Substitutions in a minibinder against a Stage 0 sporulation protein A homolog

The target was the Stage 0 sporulation protein A homolog from Lachnospiraceae.

Target sequence, possibly a single domain: MTVLVIGICDSDTAVRVMLADFIKRYKSETGLAVQVLAYDNGEKLLQHYSFEMDLIFLEISFAKMSGIEIAKGIRKVDNKVGIVFLTTLLNHVLEAYEVRADNYLIKPLKYSRFLKEVEEARARKGQNRFFIEANANGIYKIYTQSIRFIETQEHNTRIHTESDSIVSYKRMKDHEAVLYEPYFVRCHAGYIVNLLFFEKQEANHMILMSNGPASGEIIPVSRHRRAAVLERIRQLFP

Starting binder sequence: DPLKELKKRFLKDLKKYEKFLKGQEETEDVISLKEQTKIYIEKLENGELKENKLAGVAILLFILEDYAKRKKKQ

The two are predicted to dock like this:
């Protein structure tokens, strides 16, 4: 069982203590491992920020940096970490939606609602492995299930996720070695595809499911790889 | 080394925003942004910022960029 990492960022000591007590109760009731990272302001959250947090309880109102600004920045590096705003303010719900916050909760928080948020974060954590990718433009937490396909791009590769397109300095063979999940297949010298997004295979290409409003990608399949790709699809979708 | 190139870019951008902030009115948020920018410049120059903490720099730079865009519109 992996350790769930919960961040708490709130200047109110009573709130931080209440959430720590809720976490202690949760651990006692379930026997599940939880680590707490608590911060009394946004600056400390940034200074210690790493990709280890699975769920963040975040106040909006701080003396200096707002929780909305922090959440917007987090979404630039991690599209899926759970963000729950916990606040007395009523007027930021649209902004919370725009940063894809998991919820916007008004203080005081009840244990039953806390439990719902933690269980949802644990469910997400159990579904998806991730890795960290850095390039000249930034640093990103990439969830393997979110990768639709990877293609060669000049001397580099490009990772296409559900939400982003990220340059990687890894070669195709390096991606192939680390993406060991059975749904990844090297279907072409220049492509690795995630068959979880598979829609249809035709003679020399496959078509992926639509990605929101965008039509699905057309991915070439090498002639000599076609039979192996079809067999993998049959194994995954019997 | 993509981390080495990224740290180099981060340092360059932080120094750009440090200069920009010197020209801004000393509100509480400007004072905080100045302090955080200085802390990260020092950590990057001293080699004290480990790879797993680079996400915090990326977040600060986004906040700085957003602040600068808002001030250009005023």

Every structure and outcome below came from computational prediction, and nothing was measured in a laboratory.

Step 1. P2W/Y40L/N52M was made in the starting design, where Pro2 rested on target Tyr169, Tyr40 packed against target Gln47 and hydrogen-bonded to the Leu46 and Gln47 backbone, and Asn52 grazed target Tyr49 and Ser50. Predicted binding was greatly reduced. Trp2 added target Ala134, Met52 reached target Ser50, Phe51 and Ile132, and binder Lys53 met Ser50, but Leu40 held no lasting contact. That loss may have outweighed the gains.

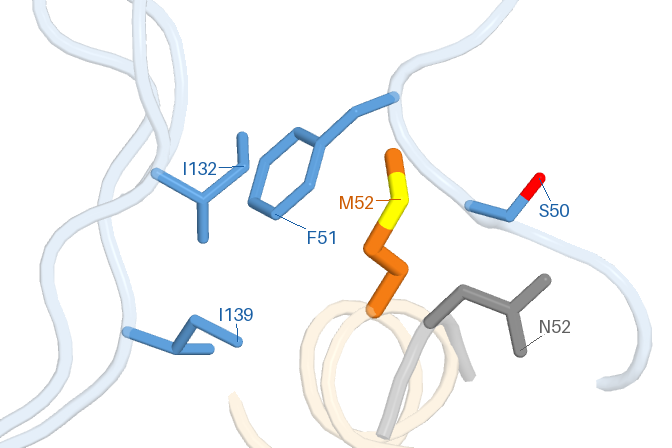
N52M beside target Ser50, Phe51 and Ile132, with the old side chain gray, the new one orange and target residues blue. The close-ups each come from a single predicted structure, whose polar contacts are dashed; the text follows the consensus of the predictions, so the two can differ.

Step 2. Q36A/Y40F replaced binder Gln36, which lay against target Glu43 and Met65 and hydrogen-bonded to Gln47, and binder Tyr40, which bonded to the target backbone. Computed binding went down sharply. The binder could not be placed reliably, so no new contacts could be read. Removing two hydrogen-bonding groups from one patch was a plausible cause.

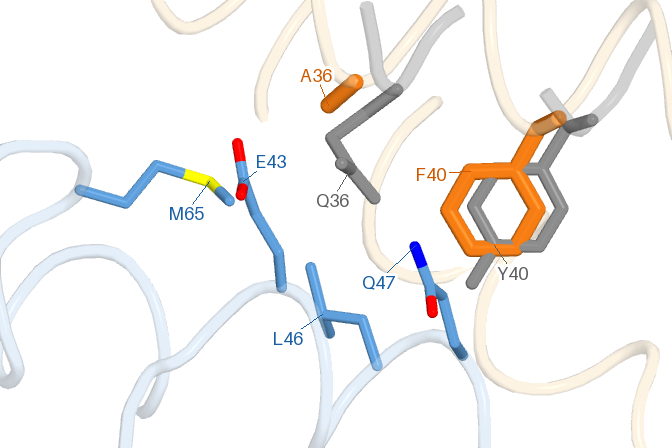
Q36A/Y40F with target Glu43, Leu46, Gln47 and Met65.

Step 3. N52K changed only Asn52, in the binder's third helix, which had brushed target Tyr49 and Ser50. Predicted binding improved, and this variant replaced the starting design as the running best. Lys52 settled against target Ser50 and Phe51, and binder Lys53 also gained contact with Ser50. The longer side chain probably reached a loop surface that asparagine could not cover.

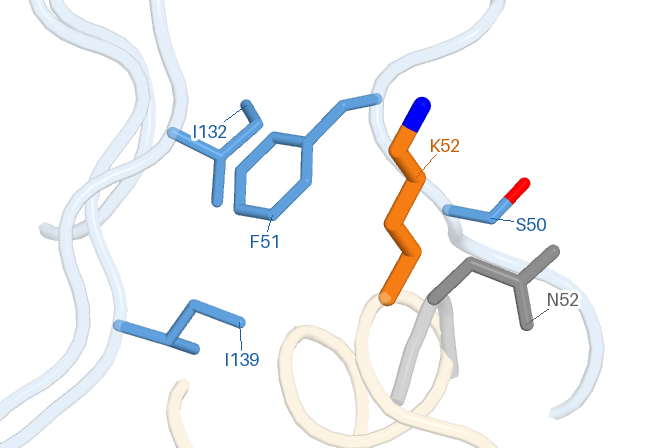
N52K near target Ser50, Phe51 and Ile132.

Step 4. L6V/S32N altered binder Leu6, which sat on target Gly138, and binder Ser32, which hydrogen-bonded to target Glu43 and touched Lys64. Computed binding went down. Both new residues kept those partners and a few contacts appeared, but binder Glu35 lost its salt bridge to target Lys64, and binder Lys53 left target Ser50. These indirect losses may have been responsible.

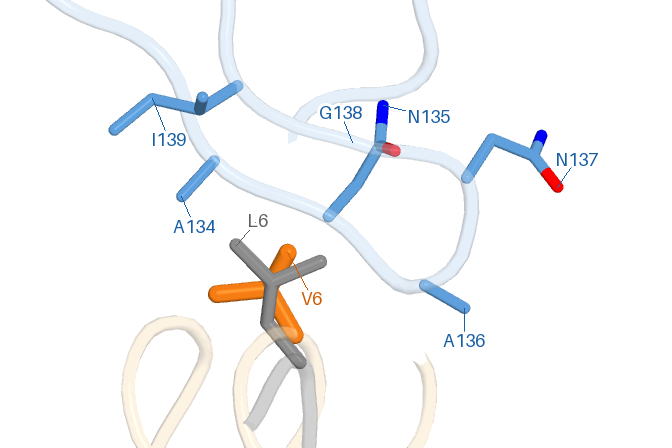
L6V beside the target stretch from Ala134 to Ile139.

Step 5. In L3V/K53Q, the outgoing Leu3 had only skimmed target Ala134, while Lys53 had leaned on target Ser50. The pair improved predicted binding and joined the running best. Val3 remained marginal, and Gln53 made only glancing contact with target Tyr49 and Ser50, so the contacts did not explain the gain.

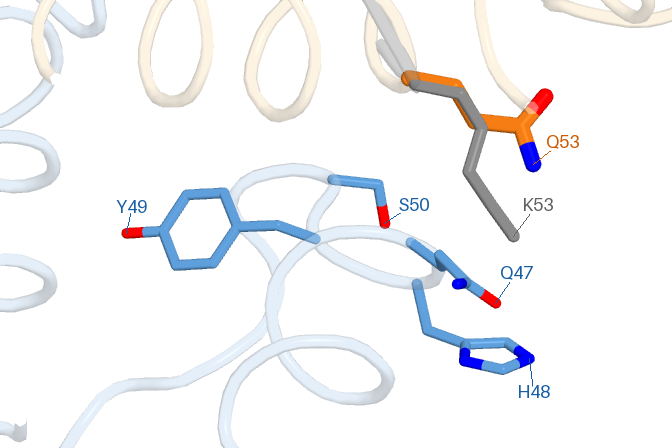
K53Q with target Gln47, His48, Tyr49 and Ser50.

Step 6. P2A/Q36N/K43R changed three binder residues: Pro2 on target Tyr169, Gln36 among target Glu43, Gln47 and Met65, and Lys43, which had no stable partner. Predicted binding was essentially unchanged, and the running best stayed. Ala2 kept Tyr169, Asn36 kept Glu43 and Gln47 but lost Met65, and Arg43 hydrogen-bonded to the target Gln47 backbone. A gain and a loss may have cancelled.

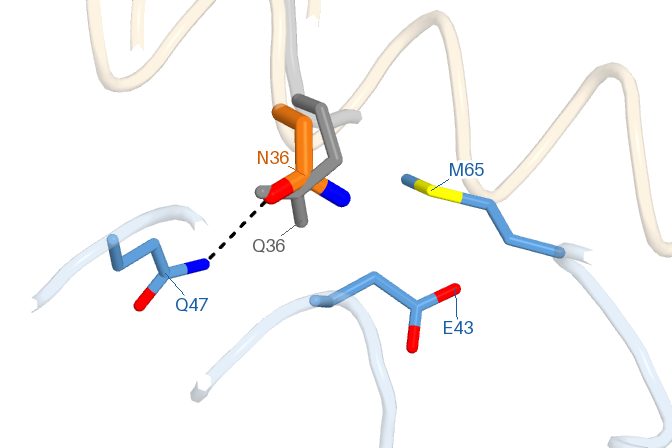
Q36N among target Glu43, Gln47 and Met65.

Step 7. P2A/K72A replaced the binder proline on target Tyr169 and a third-helix lysine with no persistent target contact. Predicted binding was reduced. Ala2 added target Ala134 and Ala72 stayed unengaged, while binder Lys52 lost target Ser50 and Phe51, and binder Asp29 approached target Glu69. Lost packing and repulsion between the two acids could both have contributed.

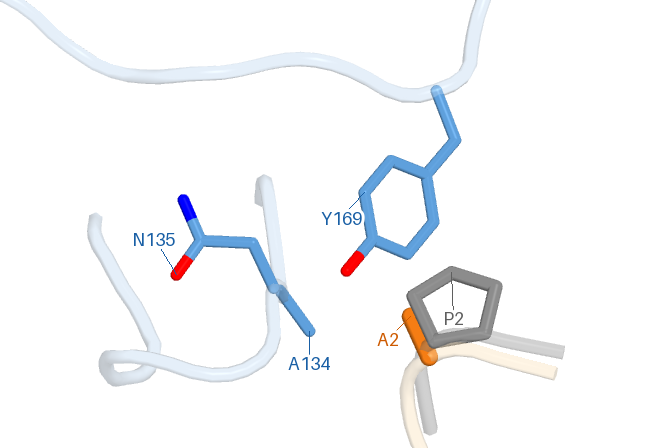
P2A near target Ala134, Asn135 and Tyr169.

Step 8. D29E lengthened binder Asp29, which had lightly touched target Lys64. Computed binding stayed about level, and the substitution was not kept. Glu29 found no regular partner, suggesting that this peripheral position contributed little with either acid.

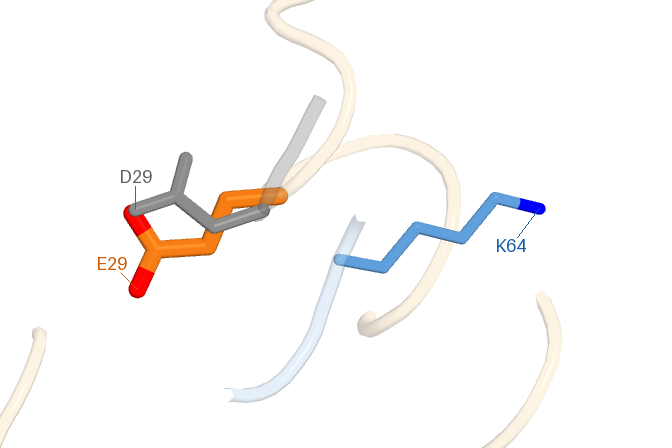
D29E with target Lys64.

Step 9. P2A/Q36N again changed the binder's proline on target Tyr169 and its glutamine among target Glu43, Gln47 and Met65, now leaving binder Lys43 in place. Computed binding fell steeply. Ala2 added target Ala134, Asn36 lost Met65, and binder Lys52 came away from target Ser50 and Phe51. Only K43R separated this variant from step 6, so the arginine had apparently compensated there, perhaps through its backbone hydrogen bond.

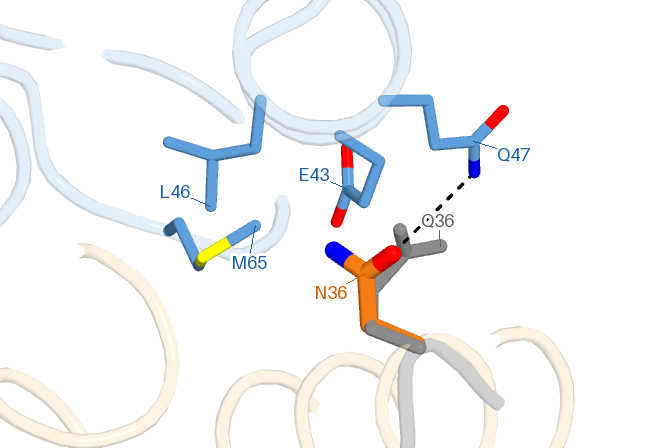
Q36N beside target Glu43, Leu46, Gln47 and Met65.

Step 10. F62Y/I63V altered binder Phe62, which lay across target Lys72, Gly73 and Lys76, and binder Ile63, which pressed on target Glu69. Predicted binding was reduced. Tyr62 and Val63 retained the same partners, leaving the decline unexplained by contacts, although the smaller valine may have filled its space less well.

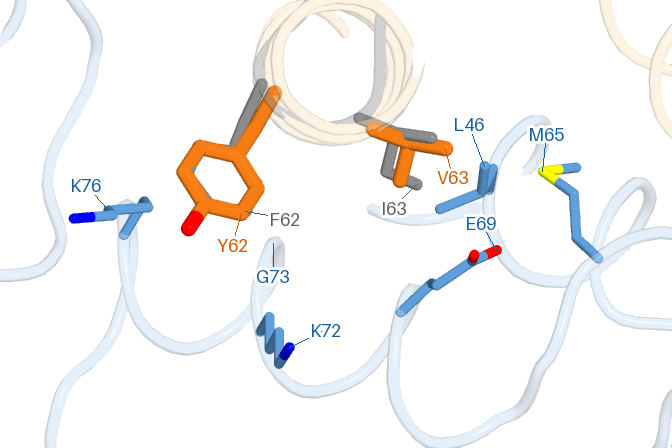
F62Y/I63V with target Glu69, Lys72, Gly73 and Lys76.

Step 11. Q36N/K43R/F62Y replaced the binder's Gln36 at target Glu43, Gln47 and Met65, its unengaged Lys43, and its Phe62 over target Gly73 and the neighboring lysines. There was no real change in computed binding, and nothing was carried forward. Arg43 bonded to the target Gln47 backbone and Tyr62 kept the ring's contacts, while Asn36 lost Met65 and binder Tyr40 stopped packing against Gln47. Arginine may again have offset the losses.

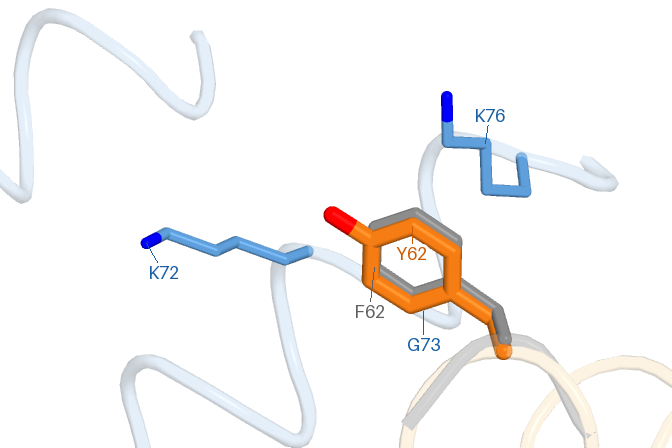
F62Y against target Lys72, Gly73 and Lys76.

Step 12. L6I/Q53V exchanged binder Leu6, seated on target Gly138, and binder Gln53, at the fringe of target Tyr49 and Ser50. Predicted binding was greatly reduced, and no dependable arrangement of the complex emerged. As in step 4, position 6 had received a side chain that branches next to the backbone, which may fit poorly there, but neither step isolated that change.

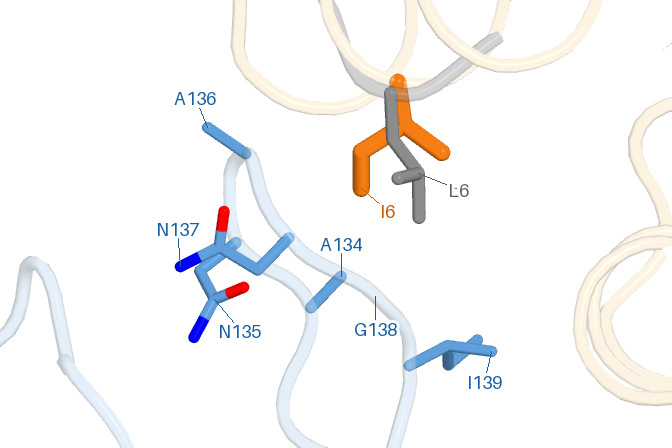
L6I laid onto the earlier design's pose, beside target Ala134 through Ile139.

Step 13. K8E/Y40F/K43R replaced two binder lysines without stable target contacts, along with Tyr40, which packed against target Gln47 and bonded to the Leu46 and Gln47 backbone. Computed binding went up, and all three substitutions entered the running best. Phe40 gave up the hydrogen bonds but still lay on Gln47, Arg43 bonded to that residue's backbone, and Glu8 had no lasting partner. Arginine plausibly took over the lost hydroxyl's role, though no single substitution could be credited.

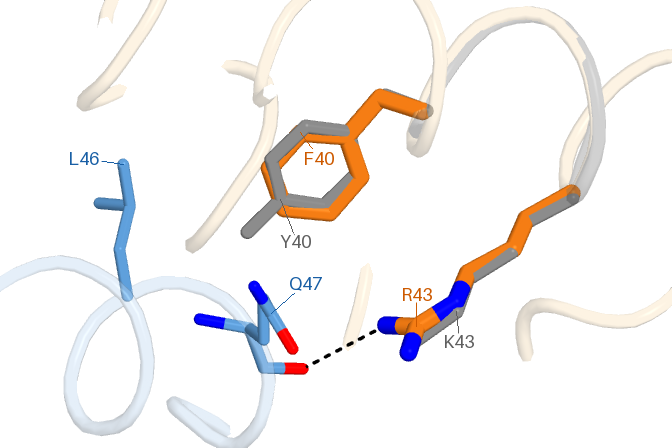
Y40F/K43R with target Leu46 and Gln47.

Step 14. P2A/D66K changed binder Pro2, on target Tyr169, and binder Asp66, which had no consistent contact. Predicted binding was about unchanged, so the running best stood. Ala2 kept Tyr169, and Lys66 grazed target Glu69 as binder Arg70 lost its salt bridge to that acid. The added positive charge may have made up for the bridge.

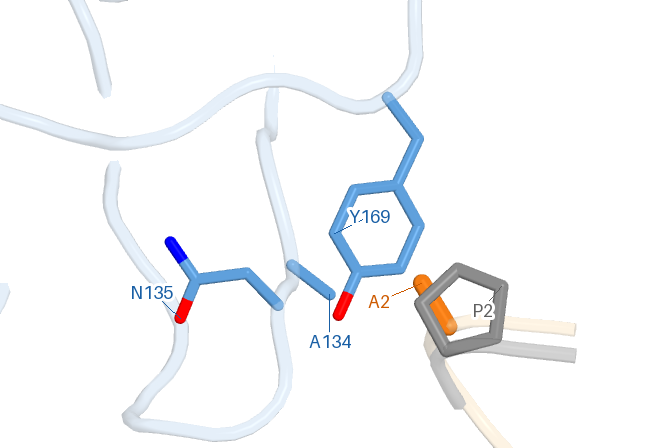
P2A beside target Ala134, Asn135 and Tyr169.

Step 15. P2A/Q36N/F62Y revisited the binder's contacts with target Tyr169, the target patch of Glu43, Gln47 and Met65, and the target helix around Gly73. Computed binding held roughly steady, and the variant was set aside. All three new residues kept their predecessors' partners, including Met65, while binder Ser32 and Ile39 gained packing against target Glu43 and Gln47, respectively. The preserved contacts probably accounted for the tolerance.

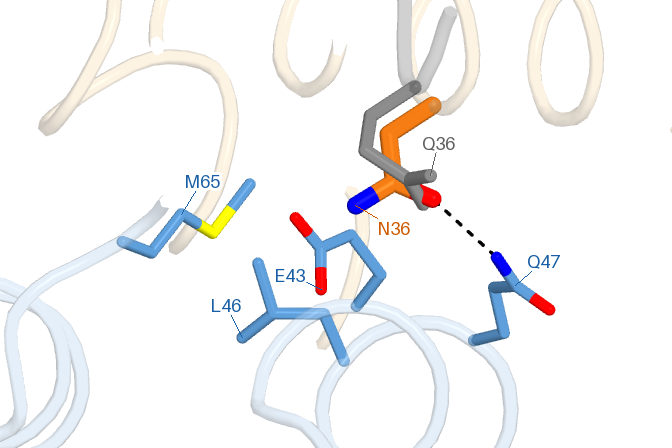
Q36N with target Glu43, Leu46, Gln47 and Met65.

Step 16. P2A/Q36N was applied to the current running best, where Pro2 still touched target Tyr169 and Gln36 met target Glu43, Gln47 and Met65. Predicted binding was effectively unchanged, and the pair was not adopted. Those contacts survived, and binder Ser32 added packing against Glu43. The contrast with step 9 suggested that the substitutions from step 13, most plausibly K43R, had made the interface more forgiving.

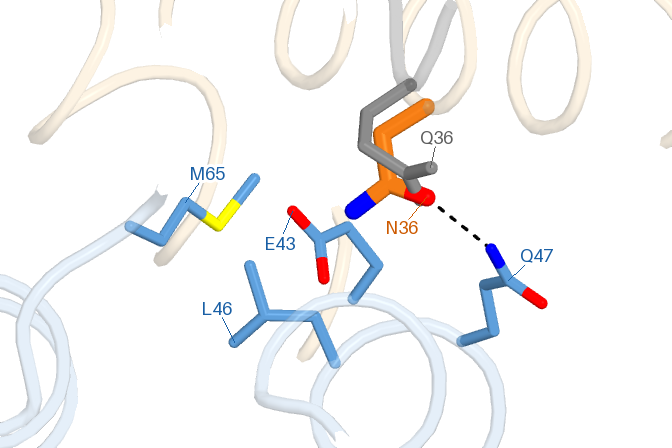
Q36N near target Glu43, Leu46, Gln47 and Met65.

The best design overall came from step 13 and carried L3V/K8E/Y40F/K43R/N52K/K53Q. Its predicted binding was greatly improved over the start, and its interface was modelled with confidence.

Final binder sequence: DPVKELKERFLKDLKKYEKFLKGQEETEDVISLKEQTKIFIERLENGELKEKQLAGVAILLFILEDYAKRKKKQ

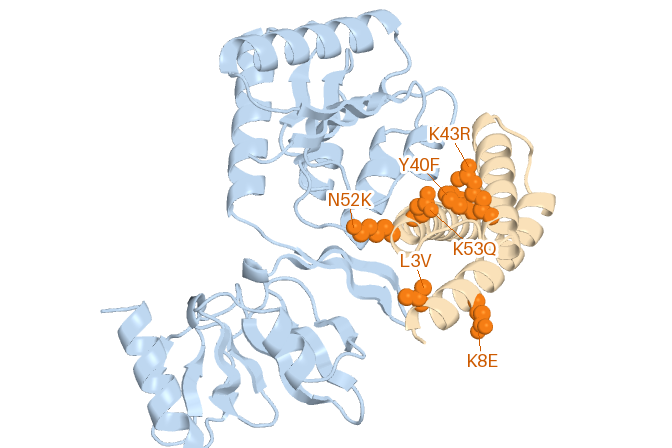
The whole final complex, with the target pale blue, the binder pale orange and side chains that differ from the start as orange spheres.

The predictions favored a binder whose third helix laid nonpolar side chains along the target. Binder Ile59 contacted target Leu46, Tyr49, Gly73, Ile74 and Val77, supported by binder Leu54, Ala55 and Leu60, although none of these four was varied. Binder position 62 accepted either phenylalanine or tyrosine over target Gly73, leaving isoleucine at 63 as the safer choice beside target Glu69. The clearest single gain was lysine at binder position 52, long enough to reach target Ser50 and Phe51.

On the binder's second helix, the predictions favored surrounding target Gln47 with an amide at position 36, an aromatic ring at 40 and an arginine at 43 that bonded to the backbone, while Ser32 bonded to target Glu43. On the first helix, the best design retained Pro2 on target Tyr169, Leu6 on target Gly138, and Arg9 bonded to target Ala136 and Asn137. The changes to avoid, all inferred from combined substitutions, were valine or isoleucine at binder position 6, losing the ring at 40, shortening Gln36 without Arg43 present, and anything that pulled Lys52 off its target loop.